# Mutating a helical minibinder against a ferritin-like protein

The target is a DNA-binding ferritin-like protein from Lactobacillales, possibly a single domain of it. The starting design is a 65-residue minibinder with three helices.

Target sequence: MKFERTKEILNQLVADLSQFAAVIHQAHWYMRGPEFLTLHPMMDDYMDEINDQLDEIAERLVALDGSPYSTLQEFADHTGIKDEVGTWDRSMNERLETLVSGYRYLADLYQKGIEASGEEGDDATQDVFIAYKRDIEKNIWMIQAELGHAPNNDPAQ

Starting design: SKSKEKEEDYKELSRLTAEIRYIMYQLKKAGFSDEEVKEAFKNDPEVSELFREYLEVDKRIEENN

Binder helix 1 runs from the target's W88/D89 loop, past R32, to a helical surface formed by F36, L37 and H40. Helix 2 meets the target's L37, T38 and P41, with binder D34 close to the like-charged target D45. Helix 3 lies along target residues 32 to 37, where binder D58 and E62 both form salt bridges with target R32.

Every structure and binding effect here comes from computation, not experiment. Each mutant is built on and compared with the template, meaning the best design so far.

## 1. F51I/E62Q

Predicted binding is weaker for F51I/E62Q. In the template, these helix 3 residues pack against target L37 and pair with target R32, respectively. Isoleucine offers less surface than phenylalanine, and glutamine has no charge. Either loss could matter, but the mutant cannot be placed reliably on the target, so its contacts are unknown.

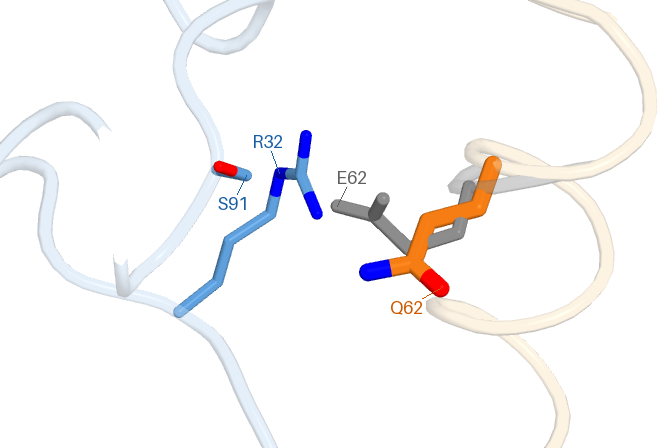
E62Q near target R32 and S91, with the mutant laid onto the template's pose (old side chain gray, new one orange, target residues blue). The close-ups each come from a single predicted structure, whose polar contacts are dashed; some don't hold up in repeat predictions, and the text doesn't count them.

## 2. F51M/L55Q

F51M/L55Q scores below the template. A flexible methionine replaces the ring against target L37, and a polar amide replaces the leucine against target P34. Both changes could loosen the nonpolar packing of helix 3, though the modelled complex is too uncertain to show this.

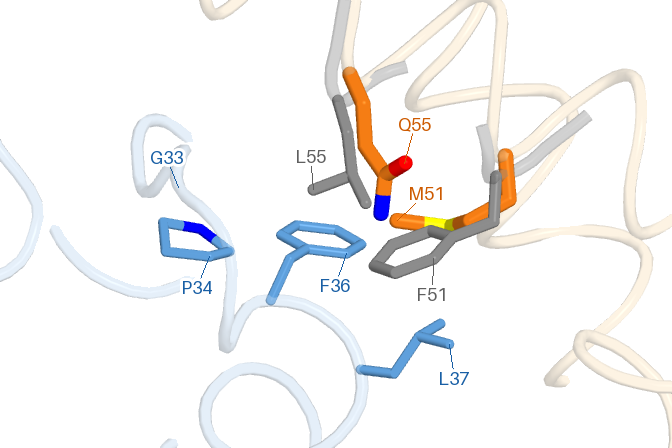
F51M and L55Q with target G33, P34, F36 and L37.

## 3. Y54Q/L55N

With Y54Q/L55N, predicted binding is about unchanged. Binder Q54 still packs against target F36 but loses the tyrosine's hydrogen bond to the backbone of target G33. Binder N55 only grazes target G33 and P34, where leucine packed on the proline. The hydrogen bond and the close proline contact both seem dispensable here. The template stays.

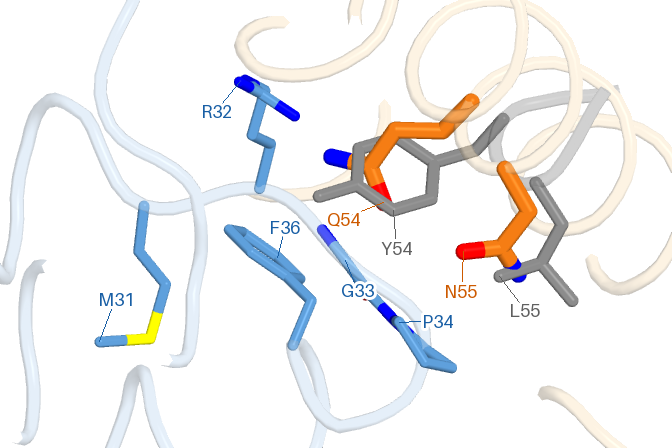
Y54Q and L55N beside target M31, R32, G33, P34 and F36.

## 4. E62R/N65I

E62R/N65I ranks worse, and its position on the target is unresolved. Binder residue 62 goes from a salt bridge partner of target R32 to a like charge, so repulsion is plausible. The terminal N65 only brushes target R32 and D89 in the template, and isoleucine's effect there cannot be separated out.

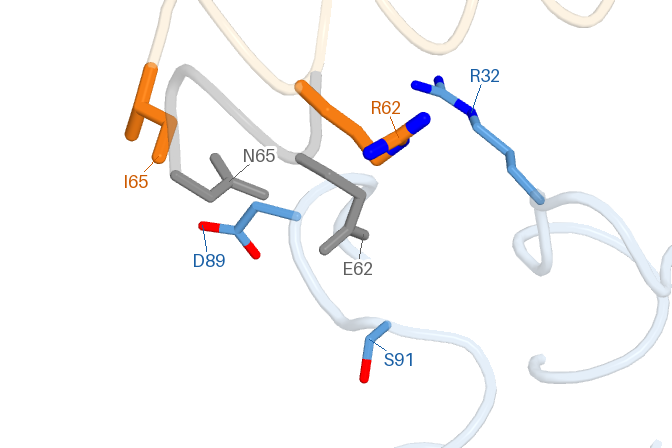
E62R and N65I near target R32, D89 and S91.

## 5. M24F/D58E

M24F/D58E is expected to hurt binding. Binder M24, on helix 1, fits against target L37 and H40, where a rigid ring may be harder to accommodate. D58E keeps the charge facing target R32 but extends it by one carbon. No dependable complex emerges, so poor fit at either site is only an inference.

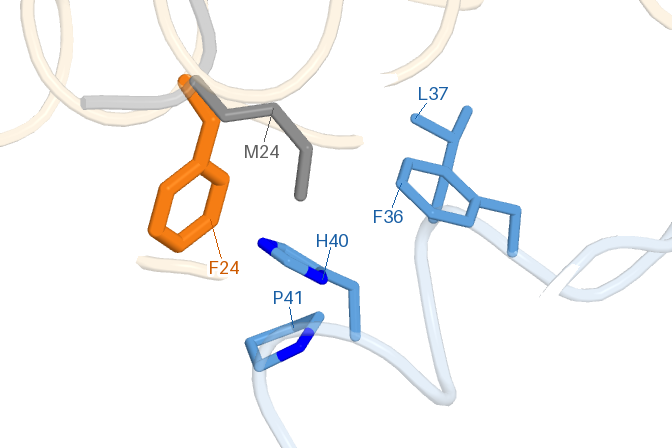
M24F by target F36, L37, H40 and P41, with the mutant laid onto the template's pose.

## 6. L13Y/D58L

The L13Y/D58L pair is predicted to diminish binding. Both binder positions contact target R32 in the template, L13 by packing and D58 through a salt bridge. Tyrosine adds bulk, while leucine can neither pair with nor hydrogen-bond to the arginine's charged group. The mutant's placement is uncertain, leaving both explanations open.

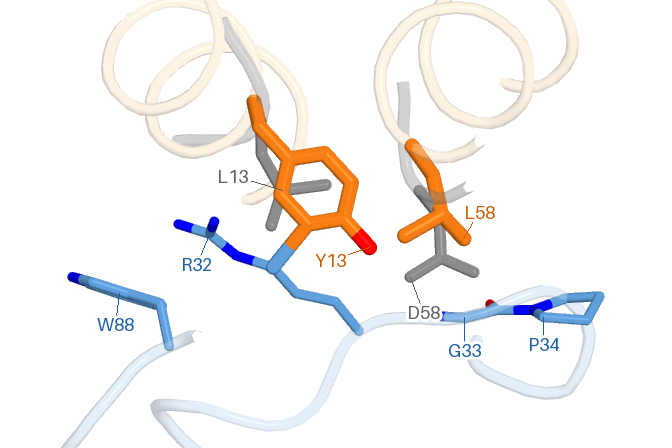
D58L and L13Y around target R32, G33, P34 and W88.

## 7. Y54F/D58Q

Y54F/D58Q scores below the template and has no well-defined binding mode. Binder residue 54 loses the hydroxyl that bonds to target G33, and residue 58 becomes longer and neutral beside target R32. Mutant 3 gives up the same hydrogen bond without apparent cost, which casts some suspicion on D58Q without isolating it.

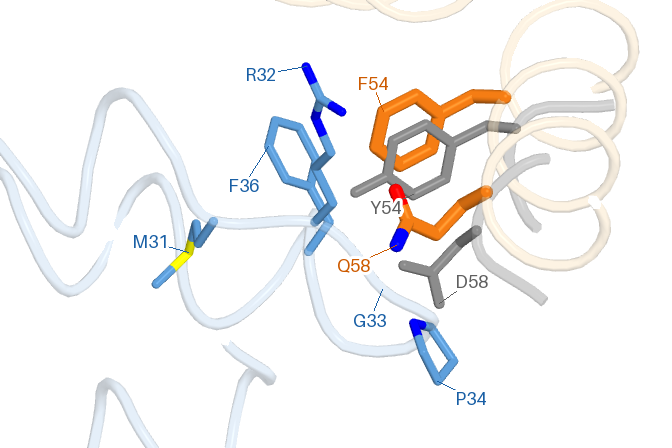
Y54F and D58Q with target M31, R32, G33, P34 and F36.

## 8. I20L/D58N

I20L/D58N ranks level with the template, which is kept. On helix 1, leucine packs against target F36 as isoleucine does. Binder N58 exchanges the salt bridge with target R32 for a hydrogen bond. Since the mutants with glutamate, leucine or glutamine here all rank worse, a short polar side chain may matter more than charge at position 58.

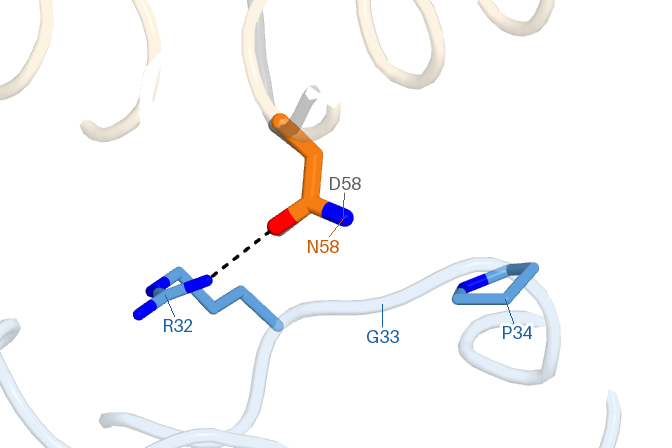
D58N next to target R32, G33 and P34.

## 9. L55I/E62L

Predicted binding weakens with L55I/E62L, and the model does not settle on a trustworthy arrangement. Isoleucine reshapes the binder's contact with target P34, while leucine removes a charged partner of target R32. Position 55 tolerates asparagine in mutant 3, so the lost acid is a reasonable suspect, although isoleucine's branching could also interfere.

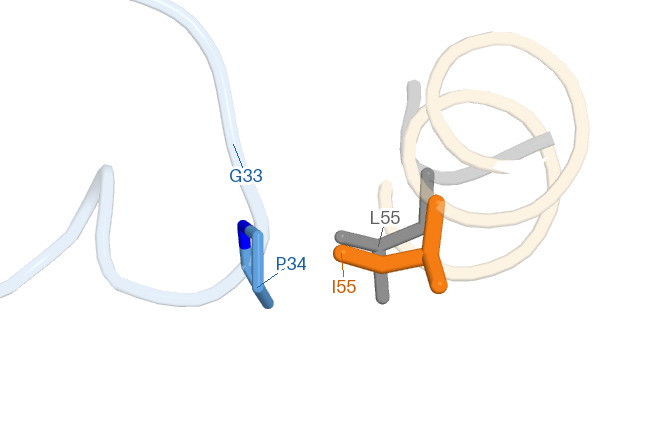
L55I beside target G33 and P34.

## 10. F41Y/E62D

F41Y/E62D makes little difference to predicted binding and is not carried forward. Both contacts survive: binder Y41, on helix 2, packs against target L37, and the shorter D62 still forms a salt bridge with target R32. Either acid appears able to reach the arginine.

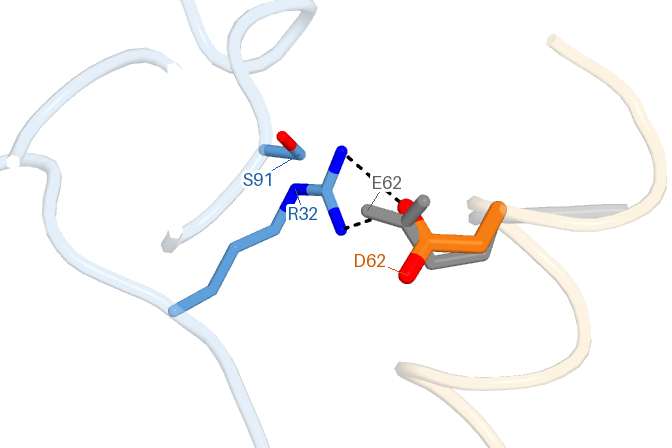
E62D near target R32 and S91.

## 11. K28M/E62R

K28M/E62R ranks worse. Binder K28, on helix 1, has no lasting contact with the target, whereas E62R again puts a positive charge where target R32 had an acidic partner. The mutant's contacts cannot be read reliably, but the result echoes mutant 4 and fits charge repulsion.

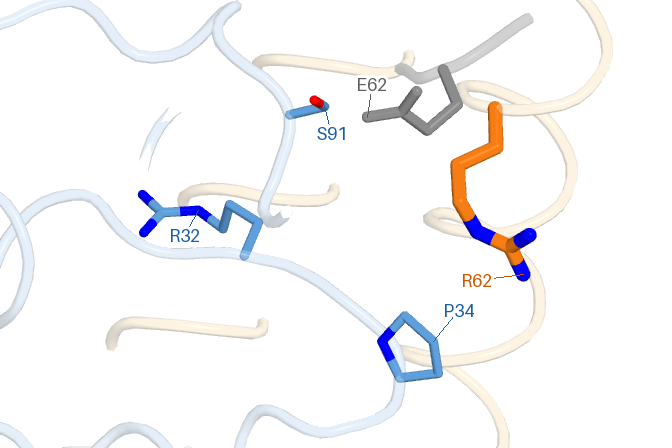
E62R with target R32, P34 and S91.

## 12. D34R/E62D

D34R/E62D is predicted to boost binding. On helix 2, binder R34 keeps the packing against target P41 and turns a like-charge encounter with target D45 into a salt bridge. Binder D62 retains its bridge to target R32, as in mutant 10. Replacing repulsion with attraction is a plausible explanation, though neither mutation is tested alone. Both enter the template.

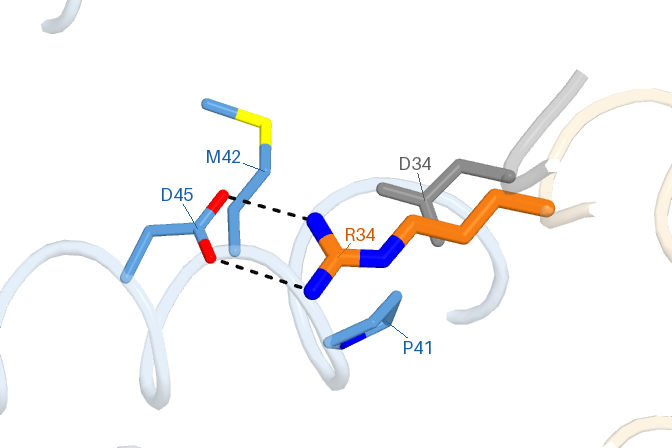
D34R facing target P41, M42 and D45.

## 13. E7Q/Y54F

Predicted binding is stronger with E7Q/Y54F. Binder residue 7, on helix 1, makes no persistent target contact before or after. Binder F54 loses the hydrogen bond to target G33 but now packs against target R32 as well as F36, and binder L13 gains contact with target W88.

Closer nonpolar packing may be responsible, although removing the charge at position 7 could contribute. Y54F also appears in the lower-ranking mutant 7, so its value may depend on the surrounding residues. This mutant becomes the template.

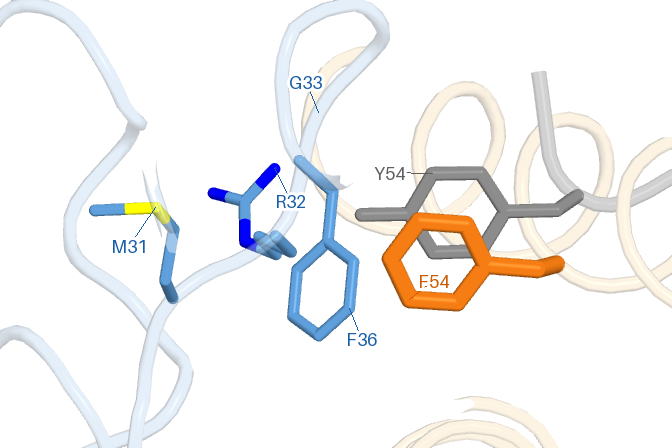
Y54F among target M31, R32, G33 and F36.

## 14. E8R/S14A

E8R/S14A scores about the same as the template, so neither helix 1 mutation is kept. Binder residue 8 has no stable target contact with either charge. At position 14, alanine packs against target W88 just as serine does in the current template, suggesting that the hydroxyl adds little.

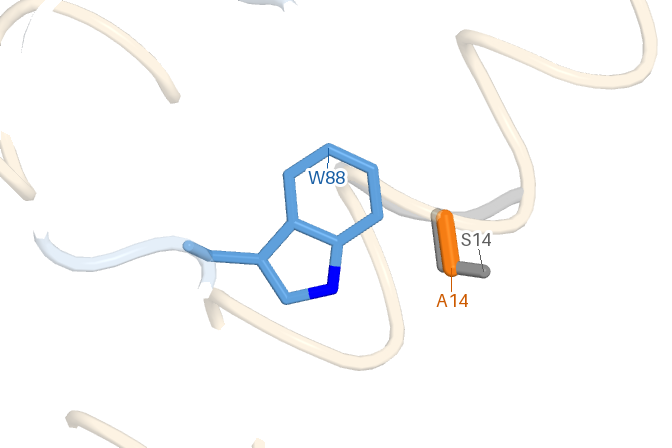
S14A against target W88.

## 15. L13I/T17A

L13I/T17A is expected to help binding. Binder I13 keeps leucine's packing against target R32 and W88. Binder A17 only skims target F36 and W88, whereas threonine packed on F36. Elsewhere, binder Y10 gains packing against target D89. Helix 1 may seat better with a smaller, helix-favoring residue at 17, but the contacts do not clearly explain the gain. The template takes both mutations.

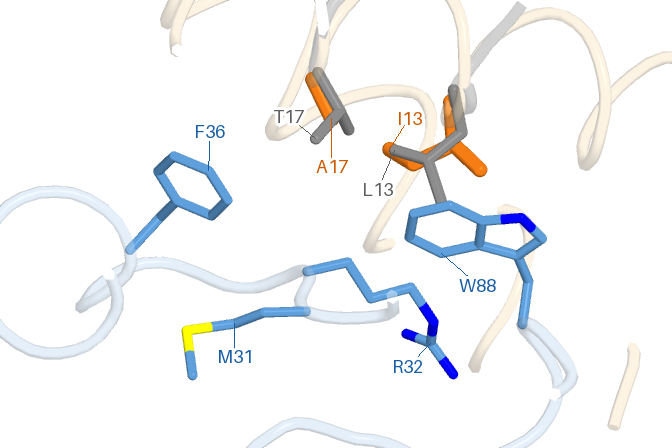
L13I and T17A with target M31, R32, F36 and W88.

## 16. M24V/D62Y

M24V/D62Y ranks far worse. Binder M24 now spans target F36, L37 and P41, but the shorter valine hardly reaches L37. Binder Y62 gives up the salt bridge and makes only glancing contact with target R32 and S91. Binder R21 also loses its packing on target F36, while binder F51 gains some. Losing a nonpolar anchor and a charge pair together probably accounts for the large drop. The template stands.

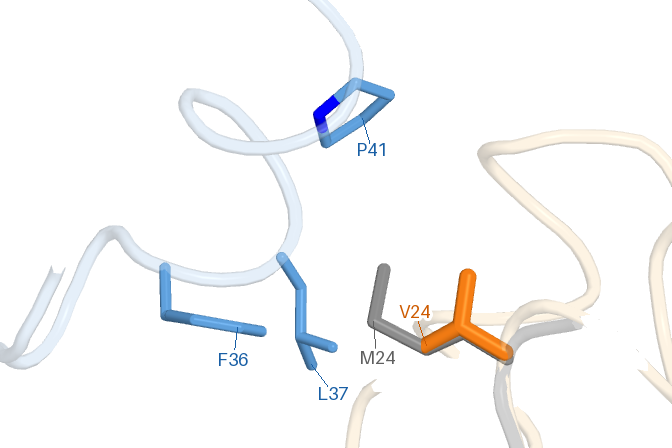
M24V near target F36, L37 and P41.

## The final design

The best design is mutant 15, carrying E7Q/L13I/T17A/D34R/Y54F/E62D. It ranks far better than the starting design, and its interface is predicted with confidence.

Final sequence: SKSKEKQEDYKEISRLAAEIRYIMYQLKKAGFSREEVKEAFKNDPEVSELFREFLEVDKRIDENN

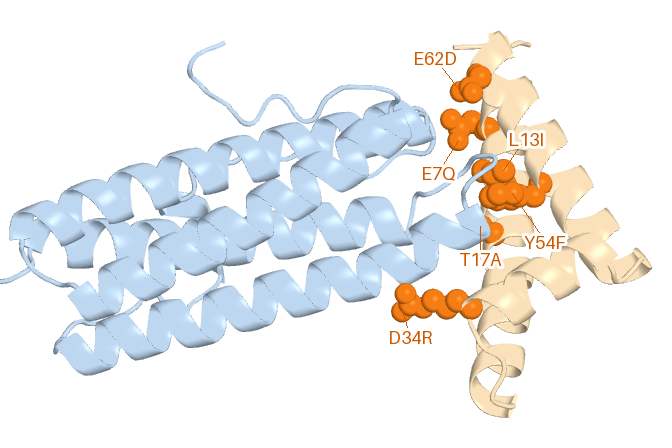
The whole final complex, with the target pale blue, the binder pale orange and the side chains that differ from the start as orange spheres.

## What this target wants

The predictions favor surrounding target R32 with both polar and nonpolar partners. Binder D58 and D62 form salt bridges with it, while I13, F54 and I61 pack against it. Position 62 suits either acid, and every mutant with a neutral or positive residue there ranks worse. Position 58 appears to need a short polar side chain, aspartate or asparagine.

The target's F36/L37 patch favors hydrophobic cover from binder positions 20, 24, 41, 51 and 54. Leucine at 20 and tyrosine at 41 are tolerated, and position 54 needs no hydroxyl. Methionine at 24 and phenylalanine at 51 are best retained, as their replacements appear only in lower-ranking mutants.

At the edges, the favored design pairs binder R34 with target D45 and sets binder K6, Y10, I13 and S14 against the target's W88/D89 loop, with a small alanine nearby at binder position 17. Because all mutations come in pairs, single-residue preferences remain inferences. On that basis, the predictions argue against like charges facing target R32 or D45, longer or nonpolar side chains at binder position 58, and a bulky ring at binder position 13 or 24.